Designing a helical minibinder against a Gemmata peptidase A2 domain protein

This site on the peptidase A2 domain-containing protein from Gemmata poses a problem of mixed chemistry. Arginines and aspartates lie among hydrophobic side chains and exposed loop backbone, so a binder must accommodate both signs of charge while covering nonpolar surface. All structures and outcomes here come from a structural model, and none has been checked by experiment.

Target sequence: MPYVSGALTDGWAIVDVRVAVSDRRRVLLERNGFPVPAPVFVRALLDTGASISGFAPRVFRALDLAPVSTLEVVTPSTPAHAPHASDIYDVSLALVANGSAHPLADMRVMAADCWHADEGLEALLGVDVLSRCFFQLLGPERQFVCAF

Starting binder, 94 residues: SITIKELLALVKKITAVGEKLIAEIDKTDSPAEHDLAENFIESASLFQSTLRRYRRAVADSDATDAEIQEIFNQLLIMAGVMKEVSDEMEKALQ

A model of the two together, with the target as the first chain:
């Protein structure tokens, strides 16, 4: 069972996450001879108080993704859709441990604007991710362990 | 050759038909039909992503005609994929 452990940063458990296009999108791109966008690596806060994981809008732009909610509106006059809070995206998530990415699942995640950018955080991993993990907060040691 | 305006009008029609077919599939319990619906949604999402790239390239004074044409060719392919999946959904329902 892979795991990540580390010191708490100002009380926060922070992990590295790889975000890629969903498996369904990857297959469609490959079948039709299109390049698959490179994965994006971000630092994420583990947040038991969040139901749904969220990522900075730049992640979805780098993966060239449209939100799943925009299927209903494709017209000649439709402006380019910019990510905003409430938008939902299909992605493939992996947690990074010991320099290797370990796939978790294809998941629906949201765009989120309220990051601690001055701390280099671009993501929150909520209960949708953490319910797949053994997460321990070792308060007296000022450490955490997340096994997946 | 087809223009971007004509292509978008065609894709609007394909999307409208696809949405109606998805609504019918939602009433069924067939995993194969639901997989087709998911493929249509993904193909439409790919078209939308590619359209954003096309519009950015057209607006970019540094983009070459060849770069713009390549993205347009990708739009044509994705519209074809949307139509093919839409046809598969229709066939599966009847």
């Amino acid at each position: 069972m892979p795991y990540v452990s580390g010191a708490l940063t100002d009380g926060w458990a922070i992990v590295d996450v790889r975000v890629a296009v969903s498996d369904r999108r990857r297959v469609l791109l490959e079948r039709n001879g299109f390049p698959v966008p490179a994965p994006v690596f971000v630092r994420a806060l583990l947040d038991t108080g969040a139901s749904i994981s969220g990522f900075a809008p730049r992640v979805f732009r780098a993966l060239d993704l449209a939100p799943v909610s925009t299927l209903e509106v494709v017209t000649p006059s439709t402006p380019a859709h910019a990510p905003h809070a409430s938008d939902i995206y299909d992605v493939s998530l992996a947690l990074v441990a010991n320099g290797s990415a370990h796939p978790l699942a294809d998941m629906r995640v949201m765009a989120a604007d309220c990051w601690h950018a001055d701390e280099g955080l671009e993501a929150l991993l909520g209960v949708d991710v953490l319910s797949r993990c053994f997460f321990q907060l070792l308060g007296p040691e000022r450490q955490f362990v997340c096994a997946f | 050759s087809i223009t971007i305006k004509e292509l978008l009008a065609l894709v609007k029609k394909i999307t409208a038909v696809g949405e109606k077919l998805i609504a019918e599939i939602d009433k069924t319990d067939s995993p194969a039909e639901h997989d087709l619906a998911e493929n249509f949604i993904e193909s439409a999402s790919l078209f939308q992503s590619t359209l954003r790239r096309y519009r950015r390239a057209v607006a970019d004074s540094d983009a070459t005609d060849a770069e713009i044409q390549e993205i347009f060719n990708q739009l044509l392919i994705m519209a074809g994929v949307m139509k093919e999946v839409s046809d598969e959904m229709e066939k599966a329902l009847q």

The binder's helix 2 runs from the target's Arg24 and Arg25 to the loop beginning at Asp64. Helix 3 rests against target Asn32 and Phe34, and helix 1 reaches target Pro76. Mutations are always in the binder. Each variant is compared with the reference, the best design up to that point.

Asn39 to Asp, in helix 2, is predicted to strengthen binding. The asparagine's hydrogen bond to target Arg24 becomes a salt bridge, and the added charge attraction is a likely reason for the gain. Binder Glu38 and Arg52 also form salt bridges, with target Arg108 and Asp64 respectively. This variant becomes the reference.

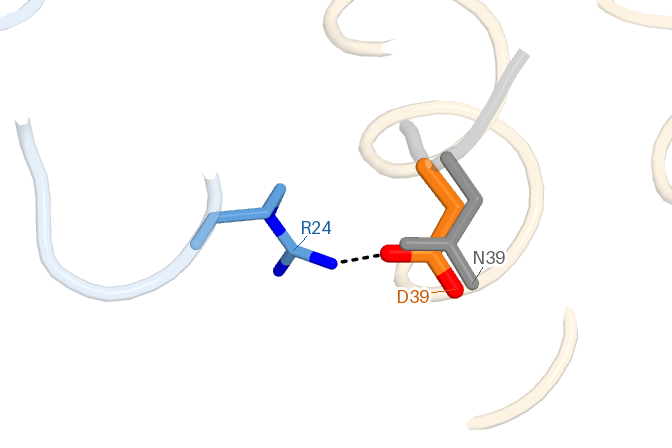
Asn39 to Asp beside target Arg24, with the old side chain gray, the new one orange and target residues blue. Throughout, dashed lines are the polar contacts of just the one model drawn; the discussion ignores those that don't recur across predictions.

Leu46 to Met, in helix 2, ranks worse. Leucine lies against target Arg25, Leu28, Leu29 and Phe34, and methionine keeps all but Phe34. The branched, less flexible leucine may fill this hydrophobic patch better, so it stays.

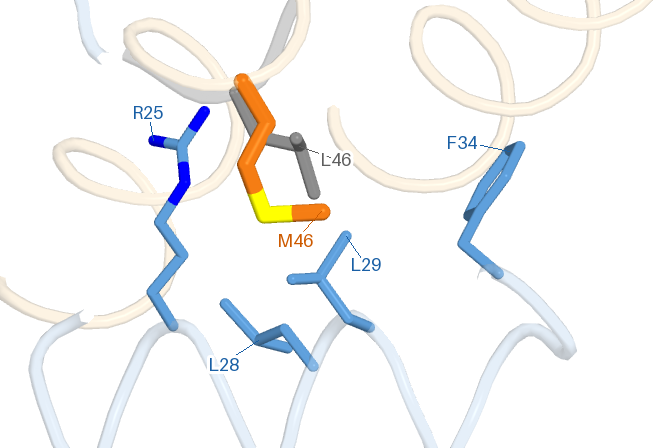
Leu46 to Met with target Arg25, Leu28, Leu29 and Phe34.

With Val17 to Glu, in helix 1, computed binding goes down. Neither residue touches the target consistently, and the small shifts elsewhere offer no clear explanation. Valine is retained.

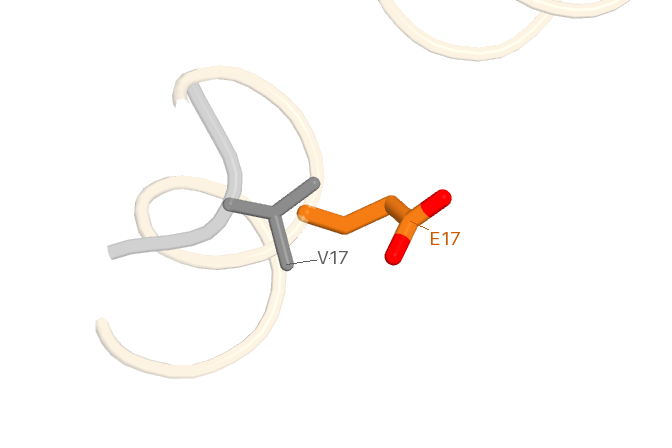
Val17 to Glu, with no target residue near enough to be drawn.

Ser49 to Tyr, in helix 2, scores far below the reference. Serine fits against target Asp64 and Leu65, hydrogen bonding to Arg25 and the Asp64 backbone. Tyrosine still bonds to Asp64 but loses Arg25 and Leu65, while binder Ser45 and Arg52 lose their bonds to the loop backbone. The ring is probably too bulky for this close approach.

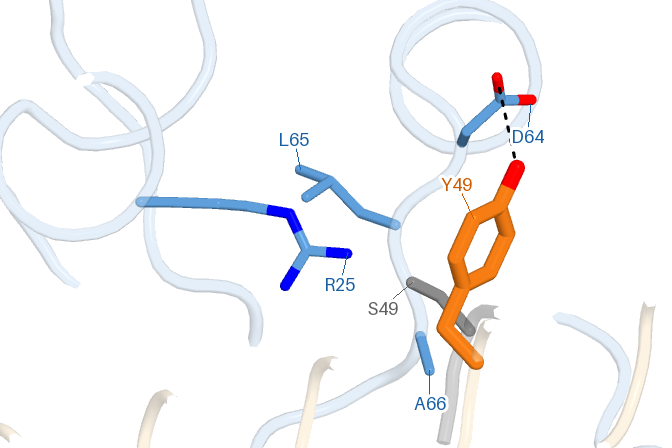
Ser49 to Tyr with target Arg25, Asp64, Leu65 and Ala66.

Glu19 to Met, in helix 1, makes the design less likely to bind, by the model. Glutamate rests against target Leu71, whereas methionine finds no lasting contact, and binder Thr15 loses Leu71 as well. A more hydrophobic residue does not necessarily pack against a nearby leucine.

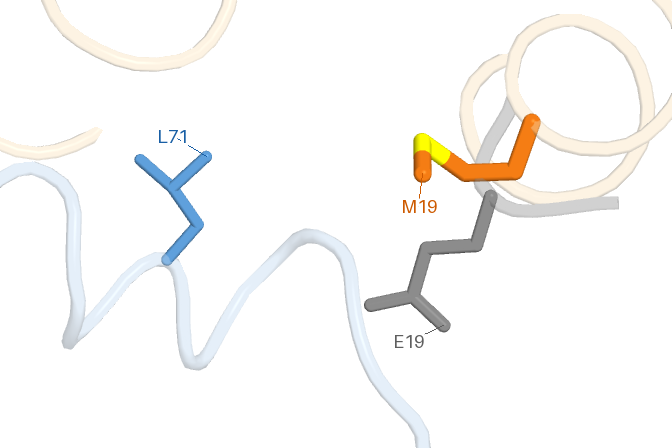
Glu19 to Met near target Leu71.

Val11 to Met, also in helix 1, ranks better. Valine only grazes target Val73 and methionine has no stable contact, so the interface does not account for the gain. Met11 joins Asp39 in the reference.

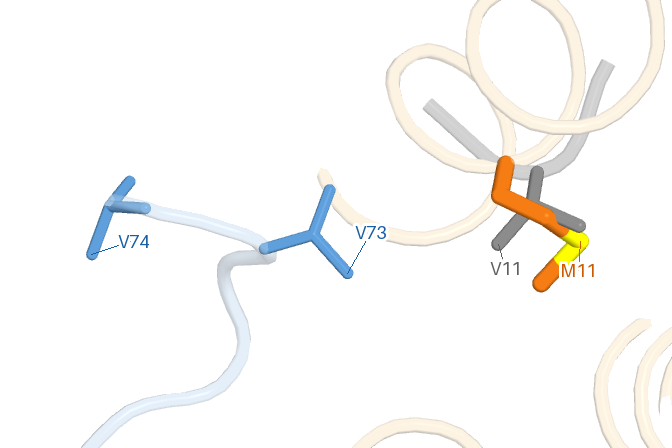
Val11 to Met near target Val73 and Val74.

Thr15 to Val, in helix 1, leaves computed binding about level. These similarly shaped residues both lie against target Leu71, which suggests that the hydroxyl matters little. The reference keeps threonine.

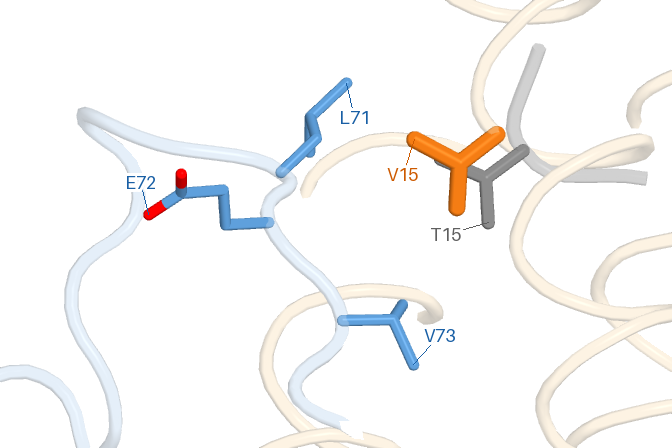
Thr15 to Val with target Leu71, Glu72 and Val73.

Arg53 to Lys, in helix 2, is predicted to weaken binding sharply. Arginine presses against target Asp64 and forms a salt bridge with it. Lysine has the same charge but holds no contact, and binder Thr15 and Phe40 slip off target Leu71. Arginine's longer reach and broad guanidinium group appear to be what this carboxylate needs.

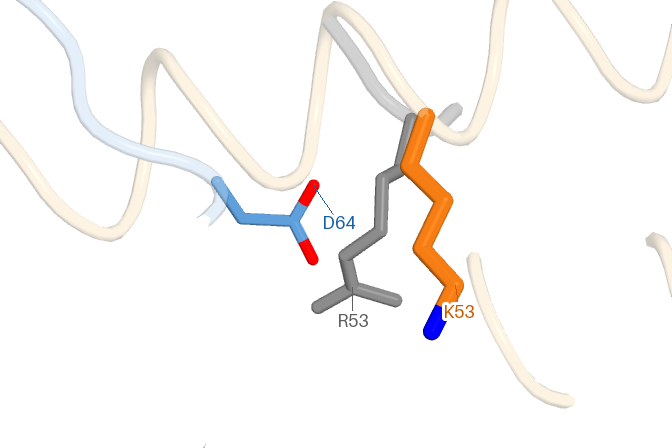
Arg53 to Lys beside target Asp64.

Thr15 to Ala, Glu42 to Arg, Leu46 to Glu and Arg52 to His together rank far worse. The model cannot place this binder reliably, so only the old contacts offer clues. Arginine replaces the salt-bridge partner of target Arg25 with a like charge, and glutamate brings charge to the hydrophobic patch. Histidine replaces a residue bonded to target Asp64 and the Leu65 backbone, and alanine offers target Leu71 less surface. No single mutation can be blamed.

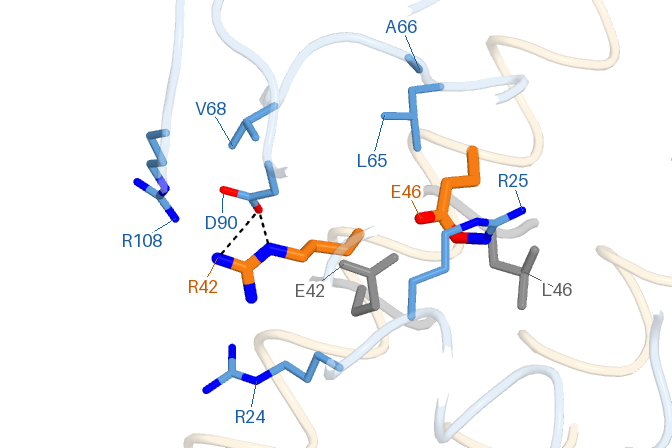
Glu42 to Arg and Leu46 to Glu, with target residues including Arg24, Arg25, Asp90 and Arg108.

A variant combining Glu42 to Tyr, Leu46 to Tyr, Gln48 to Leu and Arg52 to Leu, all in helix 2, scores far below the reference. Its position on the target is also uncertain. It removes the charges that pair with target Arg25 and Asp64, and its rings may crowd the target helix, though these effects cannot be separated.

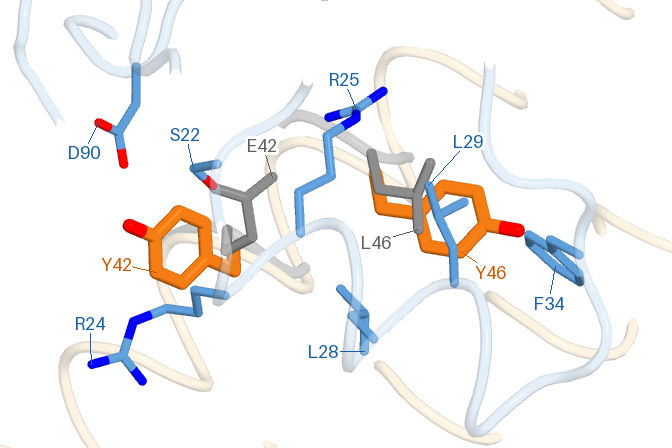
Glu42 to Tyr and Leu46 to Tyr, laid onto the earlier design's pose near target Arg24, Arg25, Leu28, Leu29 and Phe34.

Computed binding falls steeply with Gln48 to Asn, in helix 2. Glutamine only brushes the target loop, while asparagine hydrogen bonds to the backbone of Glu72 and Val73. However, binder Ile41 loses target Val68, Ser45 loses its bond to the Ala66 backbone, and Arg52 loses its salt bridge with Asp64. In this reference, the shorter side chain may gain its bonds by shifting the helix against the loop.

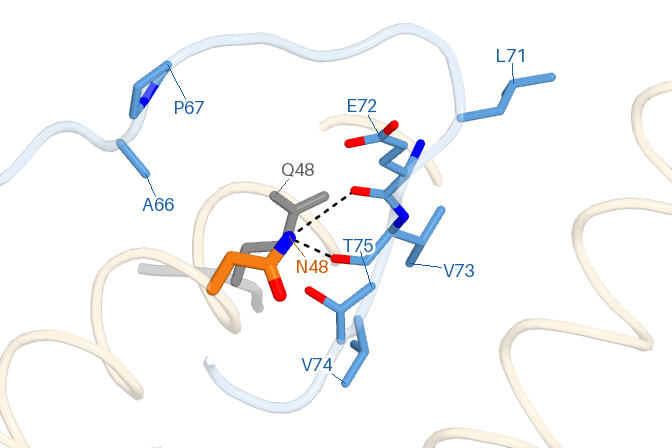
Gln48 to Asn beside the target loop, including Ala66, Glu72 and Val73.

Glu38 to Gln, Ser43 to Ile, Arg52 to Lys and Gln74 to His together make binding much less likely, by the model. No dependable pose emerges. Previously, Glu38 and Arg52 paired with target Arg108 and Asp64, Ser43 skimmed Leu28, and Gln74 lay against Phe34. Disrupted salt bridges are a plausible but unproven cause.

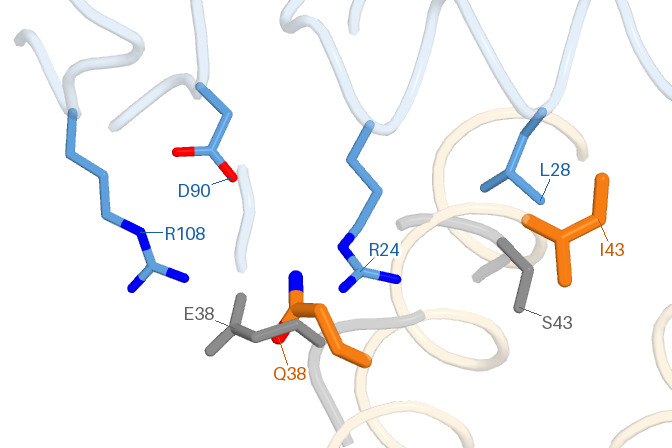
Glu38 to Gln and Ser43 to Ile with target Arg24, Leu28, Asp90 and Arg108.

Glu42 to Thr and Arg56 to Glu in helix 2, with Ile77 to Thr and Met78 to Ile in helix 3, are predicted to strengthen binding. Thr42 still lies against target Arg24 and Arg25, giving up the Arg25 salt bridge but removing a negative charge near target Asp90. Glu56 forms a salt bridge with target Arg61, where arginine had no steady partner. Thr77 keeps target Asn32 and Phe34, and Ile78 keeps Phe34 but loses Leu28. Better charge matching may explain the gain, although no mutation is tested alone. All four enter the reference.

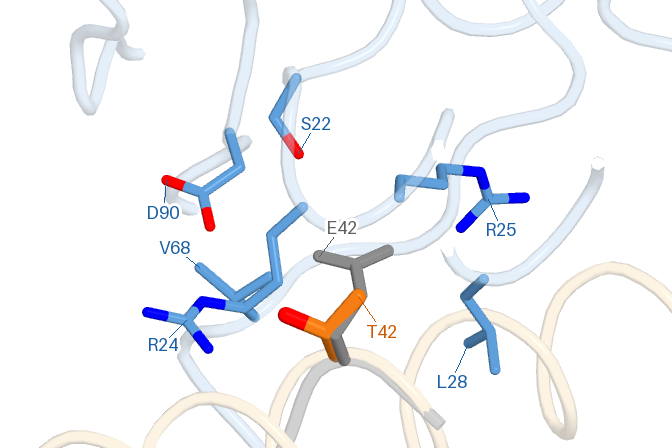
Glu42 to Thr with target residues including Arg24, Arg25 and Asp90.

Ile78 to Pro ranks about the same. Proline loses the contact with target Phe34, suggesting that this contact contributes little. The model tolerates the change even though proline usually disrupts helices. Isoleucine stays.

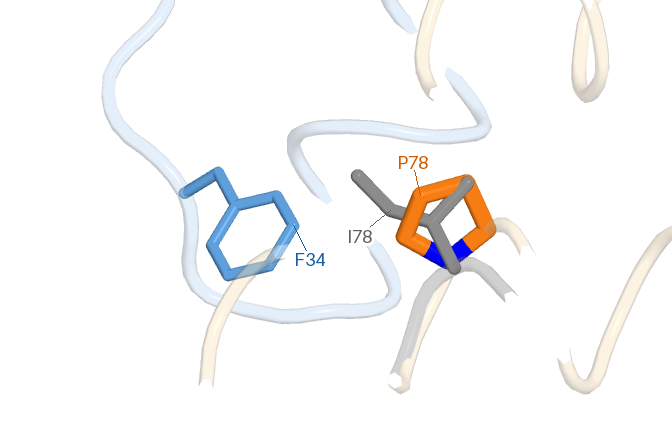
Ile78 to Pro near target Phe34.

Ser45 to Gln, in helix 2, scores below the reference. Serine hydrogen bonds to the backbone of target Ala66 and Pro67. Glutamine makes only glancing contacts, and binder Ile41 loses target Val68. The longer side chain probably cannot fit where the short hydroxyl does.

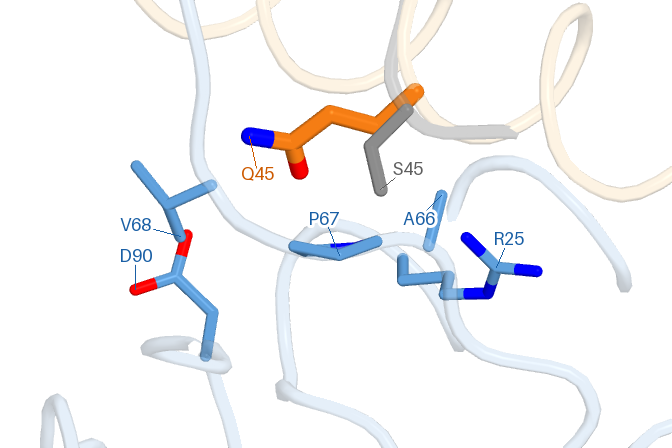
Ser45 to Gln with target Arg25, Ala66, Pro67, Val68 and Asp90.

Met11 to Val, Glu19 to Lys, Gln48 to Asn and Ser49 to Ala together leave predicted binding essentially unchanged. Val11 meets target Val73, and Lys19 keeps Leu71. Gln48, by now bonded to the backbone of target Thr70, gives way to an asparagine bonded to that of Glu72. Ala49 loses its hydrogen bonds but still fits against target Asp64 and Leu65, while binder Ser45 picks up Arg25. Small size may therefore matter more than the hydroxyl at position 49. Val11 and Asn48 both rank worse in earlier comparisons, so their effects either depend on context or are offset here. The reference stands.

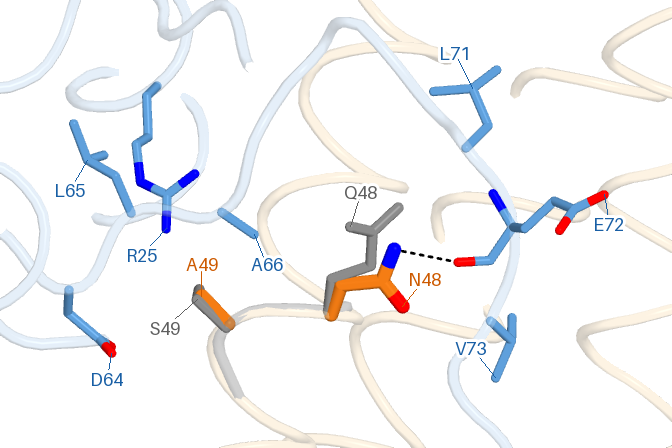
Gln48 to Asn and Ser49 to Ala with target residues including Arg25, Asp64, Leu65 and Glu72.

The best design overall carries Met11, Asp39, Thr42, Glu56, Thr77 and Ile78. It ranks far better than the start, and its interface is predicted with confidence.

Final binder: SITIKELLALMKKITAVGEKLIAEIDKTDSPAEHDLAEDFITSASLFQSTLRRYREAVADSDATDAEIQEIFNQLLTIAGVMKEVSDEMEKALQ

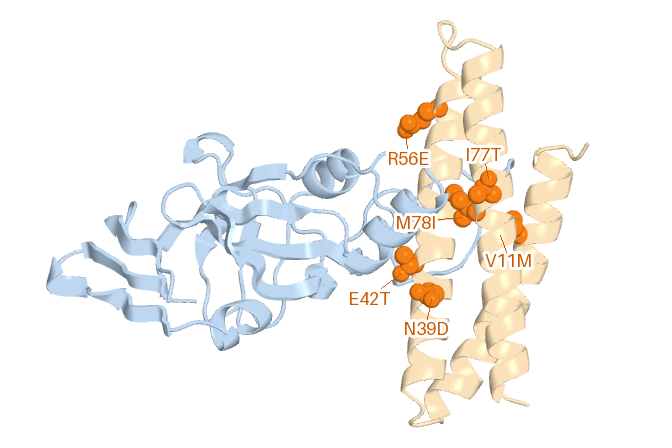
The final complex, with the target pale blue, the binder pale orange and side chains that differ from the start as orange spheres.

The predictions favor an interface carried by helix 2, with charges matched locally: Asp39 for target Arg24 and Arg53 for target Asp64. Binder Glu38 facing Arg108, Arg52 facing Asp64, Glu56 facing Arg61 and neutral Thr42 near Asp90 fit this pattern, but are tested only in combinations. The model prefers serine at 45, a small residue at 49 and leucine at 46 against the hydrophobic patch, while positions 15 and 78 each tolerate a substitution. It disfavors bulk at 45 and 49, lysine at 53, methionine at 19 or 46, and new hydrogen bonds that come at the expense of neighboring contacts.